Mutations at the interface between a nanobody and Salinicola formate dehydrogenase

The starting design was a 125-residue nanobody (VHH) modelled against a largely helical site on formate dehydrogenase from Salinicola. The target sequence may represent a single domain of the enzyme. All structures and binding changes described here were computational predictions, and none was observed experimentally.

Target: MNDSGHGGPTTPLIKMVNQISANNLHHGDDAQAADLVAAHLKKFWARSMKRQIIDYAGTDGGELSPVSRLAIARLKTMSSTVKDWEETSDAG

Starting design: QVQLVESGGGVVQTGDSLMLSCTVSGHLSRFAVLGWFRQTPRKQREFVAAIFVADGITIYGNSVKGRFTVSRDNAKNMVYLRMNSLKPEDTAVYFCAVAKKGSPYPTGPSDYDYWGQGTQVTVSS

Predicted complex (target, then binder):
């Protein structure tokens, strides 16, 4: 009965990205919103946070809003291609 | 020297709108995050809203989401908080704050380096 993703350490990250996405929809262009959110996560989220939310999107993803899901998919592509999130520490 | 001065507070009725302003000395580009907090006498400062200077991304506290909007005017070095659909529980002293570094989720008072003195907002039922 021990479900992953309901009350684990990823739950706050899901709420954060959904809040960021909802507050920055740019009036009906989900693709532009997703690009903005992905770039923001890449710049400001710690490596562990990015890894956790990407893993969640790839396994369950059920609580992510549509724009959040798209943003995280783009974040994953950006991170795999350049690996810049592994070279720099943005967390203090 | 960084000075922040809030204005626009006052007494309003439930359902009213109000806009707070914060004048920041110098250029806003010196900072990563601009934020608003509020405090009542018996509680710690509660996060209200923040805007990231570089990309305009905003974050809101759960109690104000959908009702409040944070914005800024880089040319005037001003930070704004538009508050709609005000409720008695929004009654508080509102503080403007700025941070030199961008925390991933800058909702704690310790994320911010400089603070204004606050402006009172009172919402009558």
């Amino acid at each position: 009965m021990n479900d992953s993703g309901h009350g684990g350490p990823t739950t706050p990250l899901i709420k954060m990205v959904n809040q960021i996405s909802a507050n920055n929809l740019h009036h009906g262009d989900d693709a532009q919103a997703a690009d903005l959110v992905a770039a923001h996560l890449k710049k400001f989220w710690a490596r562990s946070m990015k890894r956790q939310i990407i893993d969640y999107a790839g396994t369950d993803g059920g609580e992510l809003s549509p724009v959040s899901r798209l943003a995280i998919a783009r974040l994953k592509t950006m991170s795999s291609t350049v690996k810049d999130w592994e070279e720099t520490s943005d967390a203090g | 020297q960084v000075q922040l001065v809030e204005s626009g507070g006052g007494v309003v009725q439930t359902g009213d709108s109000l806009m707070l302003s914060c004048t920041v000395s110098g250029h806003l580009s010196r900072f990563a995050v601009l934020g608003w907090f509020r405090q009542t006498p018996r509680k710690q400062r509660e996060f209200v809203a923040a805007i990231f200077v570089a990309d305009g991304i905003t974050i809101y506290g759960n109690s104000v989401k959908g009702r409040f909007t944070v914005s800024r005017d880089n040319a005037k070095n001003m930070v704004y908080l538009r508050m709609n659909s005000l409720k008695p529980e929004d009654t508080a002293v509102y503080f403007c704050a700025v941070a030199k570094k961008g925390s991933p989720y800058p909702t704690g008072p310790s994320d911010y380096d400089y603070w204004g003195q606050g402006t009172q907002v009172t919402v009558s039922s």

Residues are numbered sequentially along each chain, without an antibody numbering scheme. In the binder's CDR2, F52 lay against target H40 and F44, and I57 against I20, N24, L36 and H40. Binder D55 hydrogen-bonded to target H40, and T58 made a backbone hydrogen bond with N24. Framework Y60 rested on target N23. In CDR3, P104 met target F44, W45 and M49, while Y105 lay on M16 and hydrogen-bonded to Q19. Each trial mutated the running best, initially this design, and was compared with it.

1. S103G with Y105A, both in CDR3, was predicted to weaken binding. The variant could not be placed reliably. S103 had lacked a stable contact, whereas removing the tyrosine ring plausibly cost the binder its hold on target M16 and Q19.

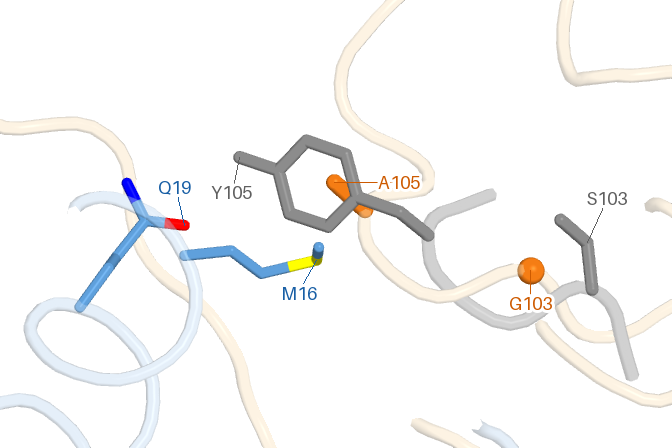
Y105A and S103G near target M16 and Q19, with old side chains gray, new ones orange and target residues blue. Throughout, dashed lines are the polar contacts of just the one model drawn; the text follows the consensus of the predictions, so the two can differ.

2. With F52L and I57Y in CDR2, the modelled interface deteriorated sharply. No dependable pose emerged. Leucine may have covered target H40 and F44 less well than a flat ring, or tyrosine may have crowded the space by I20 and N24.

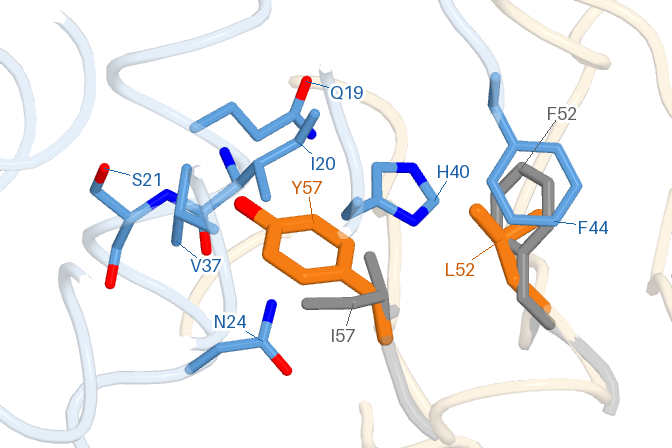
I57Y and F52L, overlaid on the earlier pose, near target I20, N24, H40 and F44.

3. The CDR3 pair P104G and T107L was predicted to weaken binding, leaving the pose uncertain. T107 had made no lasting contact. Glycine removed the proline ring from target F44, W45 and M49, and may also have loosened the loop.

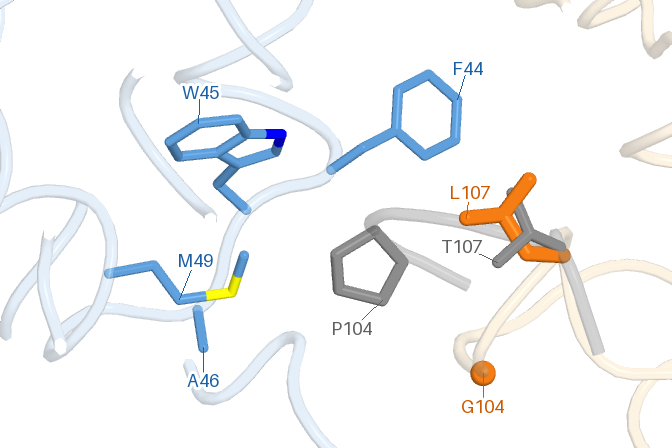
P104G and T107L, overlaid on the earlier pose, near target F44, W45 and M49.

4. Combining I59L in CDR2 with Y105F was predicted to strengthen binding greatly. I59 had only grazed target Q19, I20 and N23, but leucine settled against M16 and I20. F105 lost the hydrogen bond to Q19, kept M16 and gained P12, L13 and M49. Both mutations added nonpolar contact, so either could have contributed. The variant became the running best.

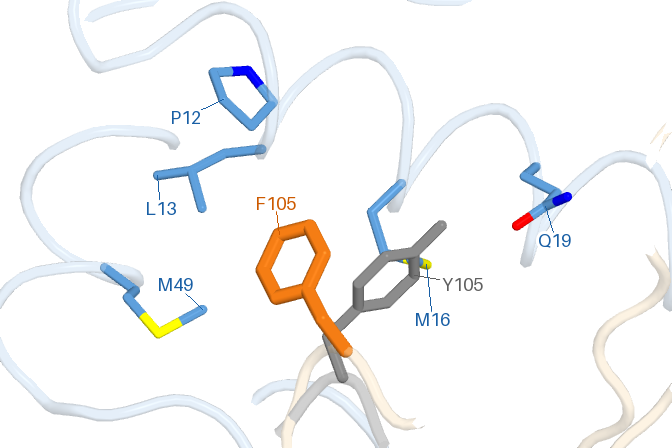
Y105F beside target P12, L13, M16, Q19 and M49.

5. D55F and T58N in CDR2 made the modelled interface deteriorate severely, with no reliable placement. Phenylalanine could not reproduce the hydrogen bond from D55 to target H40, and asparagine may have disturbed those between T58 and target N24.

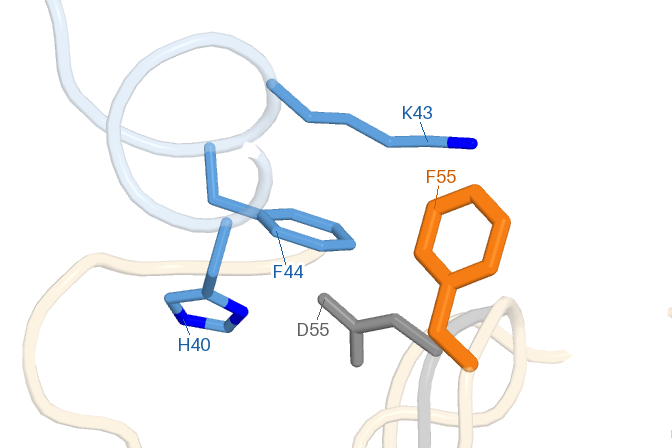
D55F, overlaid on the earlier pose, near target H40, K43 and F44.

6. The modelled interface improved with L59V and the CDR3 mutation P109E. Valine retained target M16 but no longer reached I20, and neither proline nor glutamate at 109 engaged the target consistently. These contacts did not explain the gain. Both mutations passed into the running best.

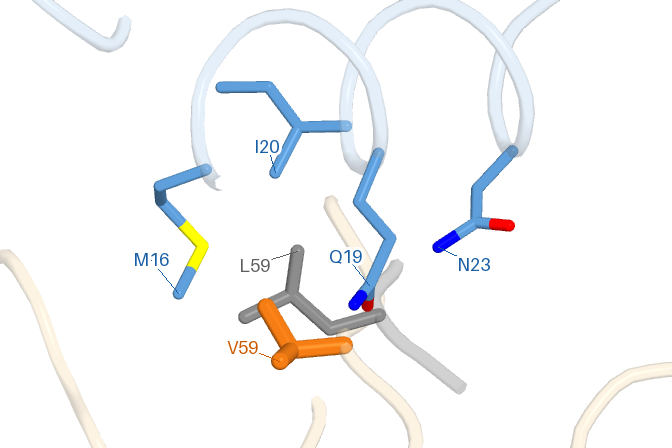
L59V beside target M16, Q19, I20 and N23.

7. T58S together with G102A in CDR3 was predicted to weaken binding. The backbone hydrogen bond at 58, by now made with target N23, survived, and alanine rested on target F44, which glycine had only brushed. The contacts left the loss unexplained, although either mutation could have shifted its loop's preferred shape.

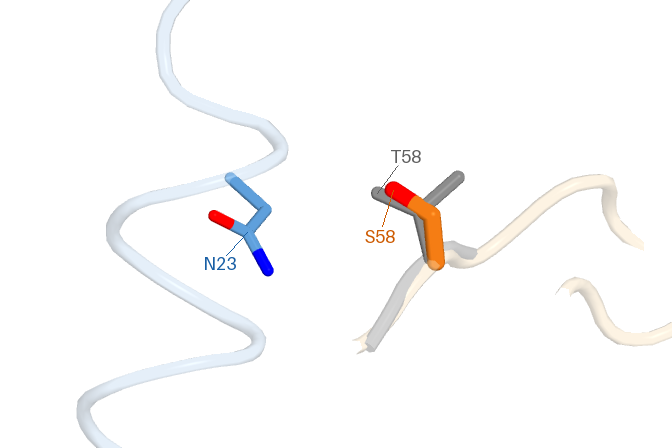
T58S beside target N23.

8. For G102S with F105G, binding was predicted to weaken greatly. The variant found no convincing pose. G102 had scarcely met target F44, so the likelier cause was removal of the ring that covered target M1, P12, L13, M16 and M49.

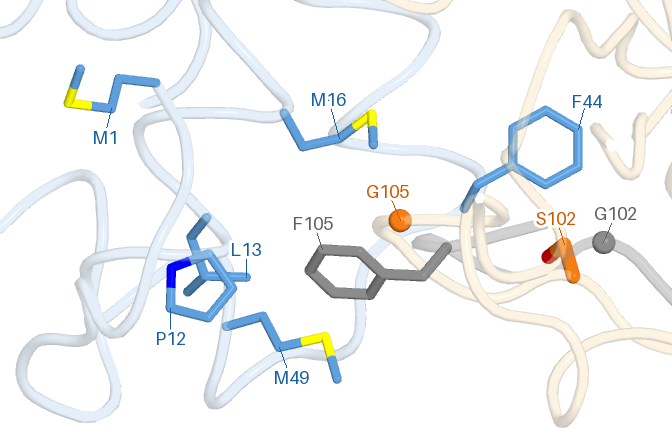
F105G and G102S near target P12, L13, M16, F44 and M49.

9. Pairing F52L with F105H caused the modelled interface to deteriorate markedly, and placement was unreliable. Histidine offered a ring, but a smaller, polar one, probably ill suited to the hydrophobic patch around target L13 and M16. The loss of F52 from target H40 and F44 may also have counted.

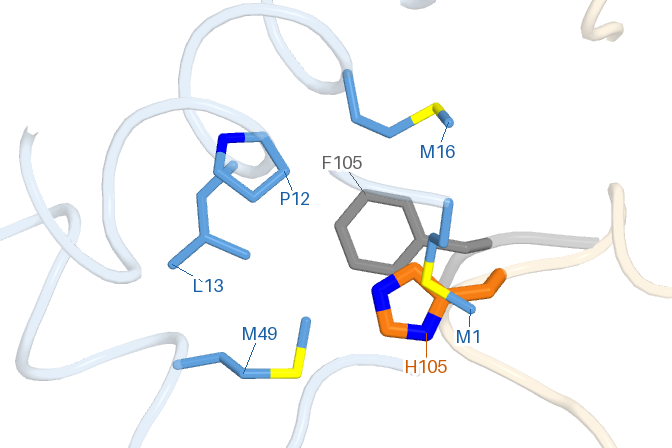
F105H, overlaid on the earlier pose, near target P12, L13, M16 and M49.

10. A54S in CDR2, combined with F105Y, was predicted to weaken binding substantially. Serine hydrogen-bonded to target K43, which alanine had merely skimmed. Tyrosine regained its bond to target Q19 and lay against M16, Q19 and I20, abandoning M1, P12, L13 and M49. Binder V59 also lost target M16. Read with trial 4, this suggested that the hydroxyl drew the ring off the hydrophobic patch, at a cost the new hydrogen bonds did not repay.

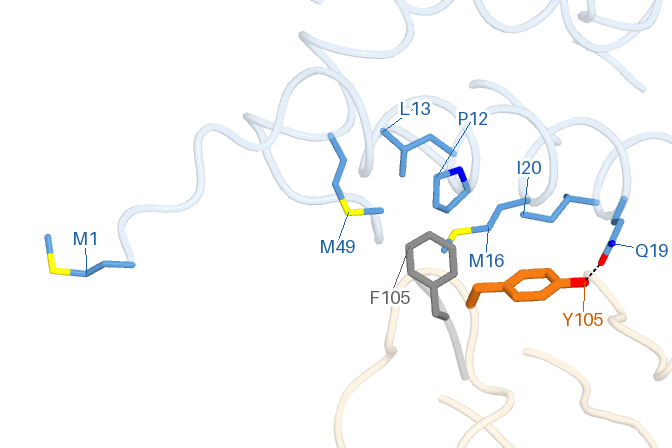
F105Y beside target P12, L13, M16, Q19, I20 and M49.

11. A large deterioration of the modelled interface followed T58H and P104L. The pose was unresolved. Histidine may have disrupted the backbone hydrogen bond to target N23, while leucine may have been too bulky for proline's place against target W45 and M49.

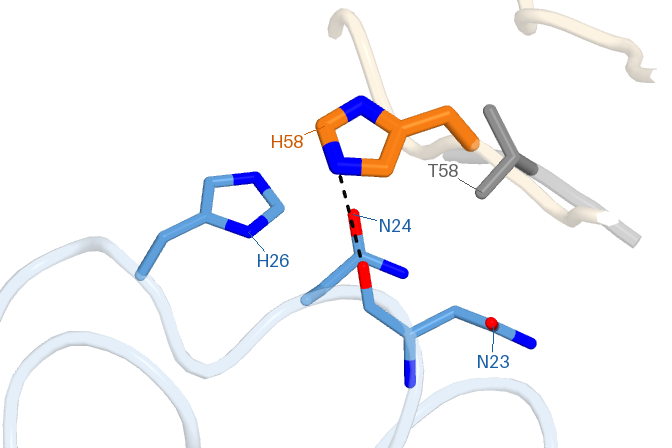
T58H near target N23, N24 and H26.

12. G102E and P104D were predicted to weaken binding severely, yielding no trustworthy pose. They introduced carboxylates where the binder had approached target F44, W45 and M49, nonpolar side chains unlikely to compensate for burying a charge.

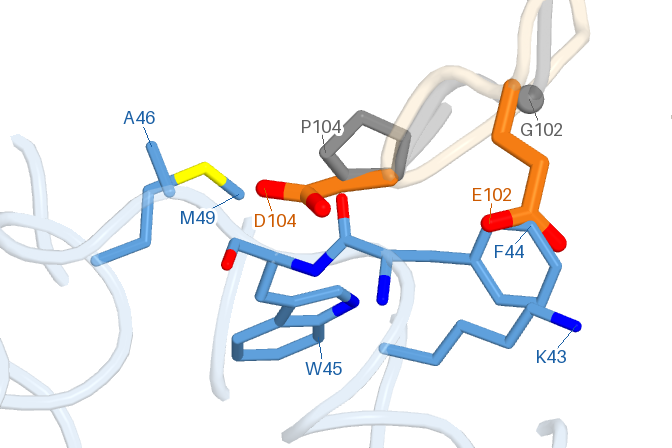
P104D and G102E, overlaid on the earlier pose, near target F44, W45 and M49.

13. Under I57A and P104I, the modelled interface deteriorated greatly. Again the variant lacked a reliable position. Alanine probably left a gap against target I20, N24, L36 and H40, and branched isoleucine may have crowded target W45 and M49.

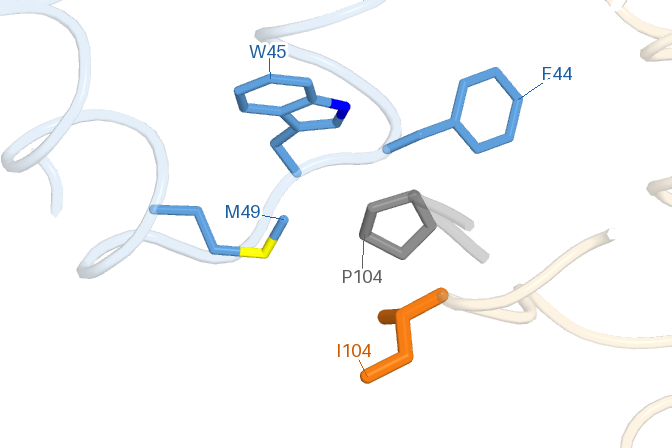
P104I, overlaid on the earlier pose, near target F44, W45 and M49.

14. The adjacent CDR2 mutations D55F and G56K were predicted to weaken binding sharply, and the pose remained in doubt. As in trial 5, the aspartate that bonded to target H40 was removed. G56 had only grazed target N24, but replacing a glycine may have strained the loop.

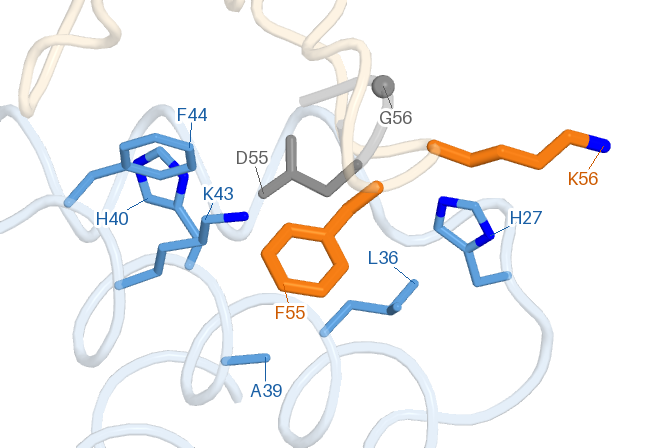
D55F and G56K near target L36, H40, K43 and F44.

15. With P104Y and F105M, binding was predicted to weaken considerably. No credible pose was found. Tyrosine may have been too large beside target W45 and M49, and methionine, though hydrophobic, lacked the rigid face that F105 had presented to target P12, L13 and M16.

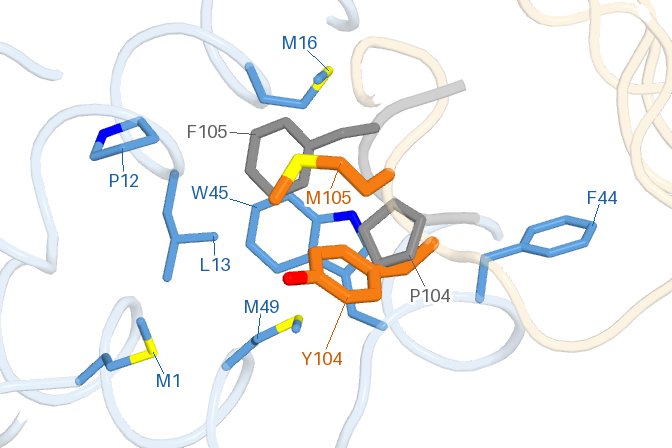
P104Y and F105M near target P12, L13, M16, W45 and M49.

16. I57V and P104A improved the modelled interface. Valine kept target I20 and H40 while releasing N24 and L36, and alanine preserved the contacts with target W45 and M49. Compact nonpolar side chains apparently sufficed, though the contacts did not reveal why the pair did better. Both were carried forward.

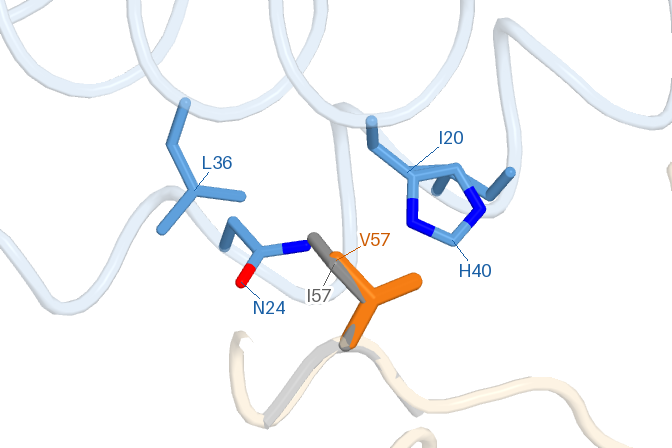
I57V beside target I20, N24, L36 and H40.

The design from trial 16 was the best overall. It differed from the start by I57V, I59V, P104A, Y105F and P109E, had a confidently modelled interface and was predicted to bind far more strongly.

Final design: QVQLVESGGGVVQTGDSLMLSCTVSGHLSRFAVLGWFRQTPRKQREFVAAIFVADGVTVYGNSVKGRFTVSRDNAKNMVYLRMNSLKPEDTAVYFCAVAKKGSAFPTGESDYDYWGQGTQVTVSS

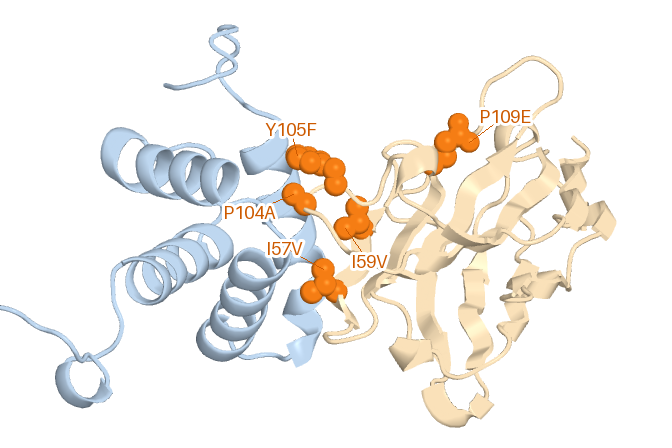
The final complex, with the target pale blue, the binder pale orange and side chains that differ from the start as orange spheres.

Because mutations were always paired, preferences at single positions remained inferences. In CDR3, the predictions favored phenylalanine at 105, against target P12, L13, M16 and M49, and a compact nonpolar residue at 104, against W45 and M49. In CDR2 they favored valines at 57, against target I20 and H40, and at 59, against M16. They also supported keeping F52 on target H40 and F44, D55 bonded to H40, and T58 with its backbone bond to N23. Framework Y60, never mutated, lay on target N23 and made a backbone hydrogen bond with Q19. The choices to avoid, by these predictions, were polar rings or ringless residues at 105; glycine, bulk or charge at 104; alanine or tyrosine at 57; leucine at 52; phenylalanine at 55; and replacement of T58 or G102.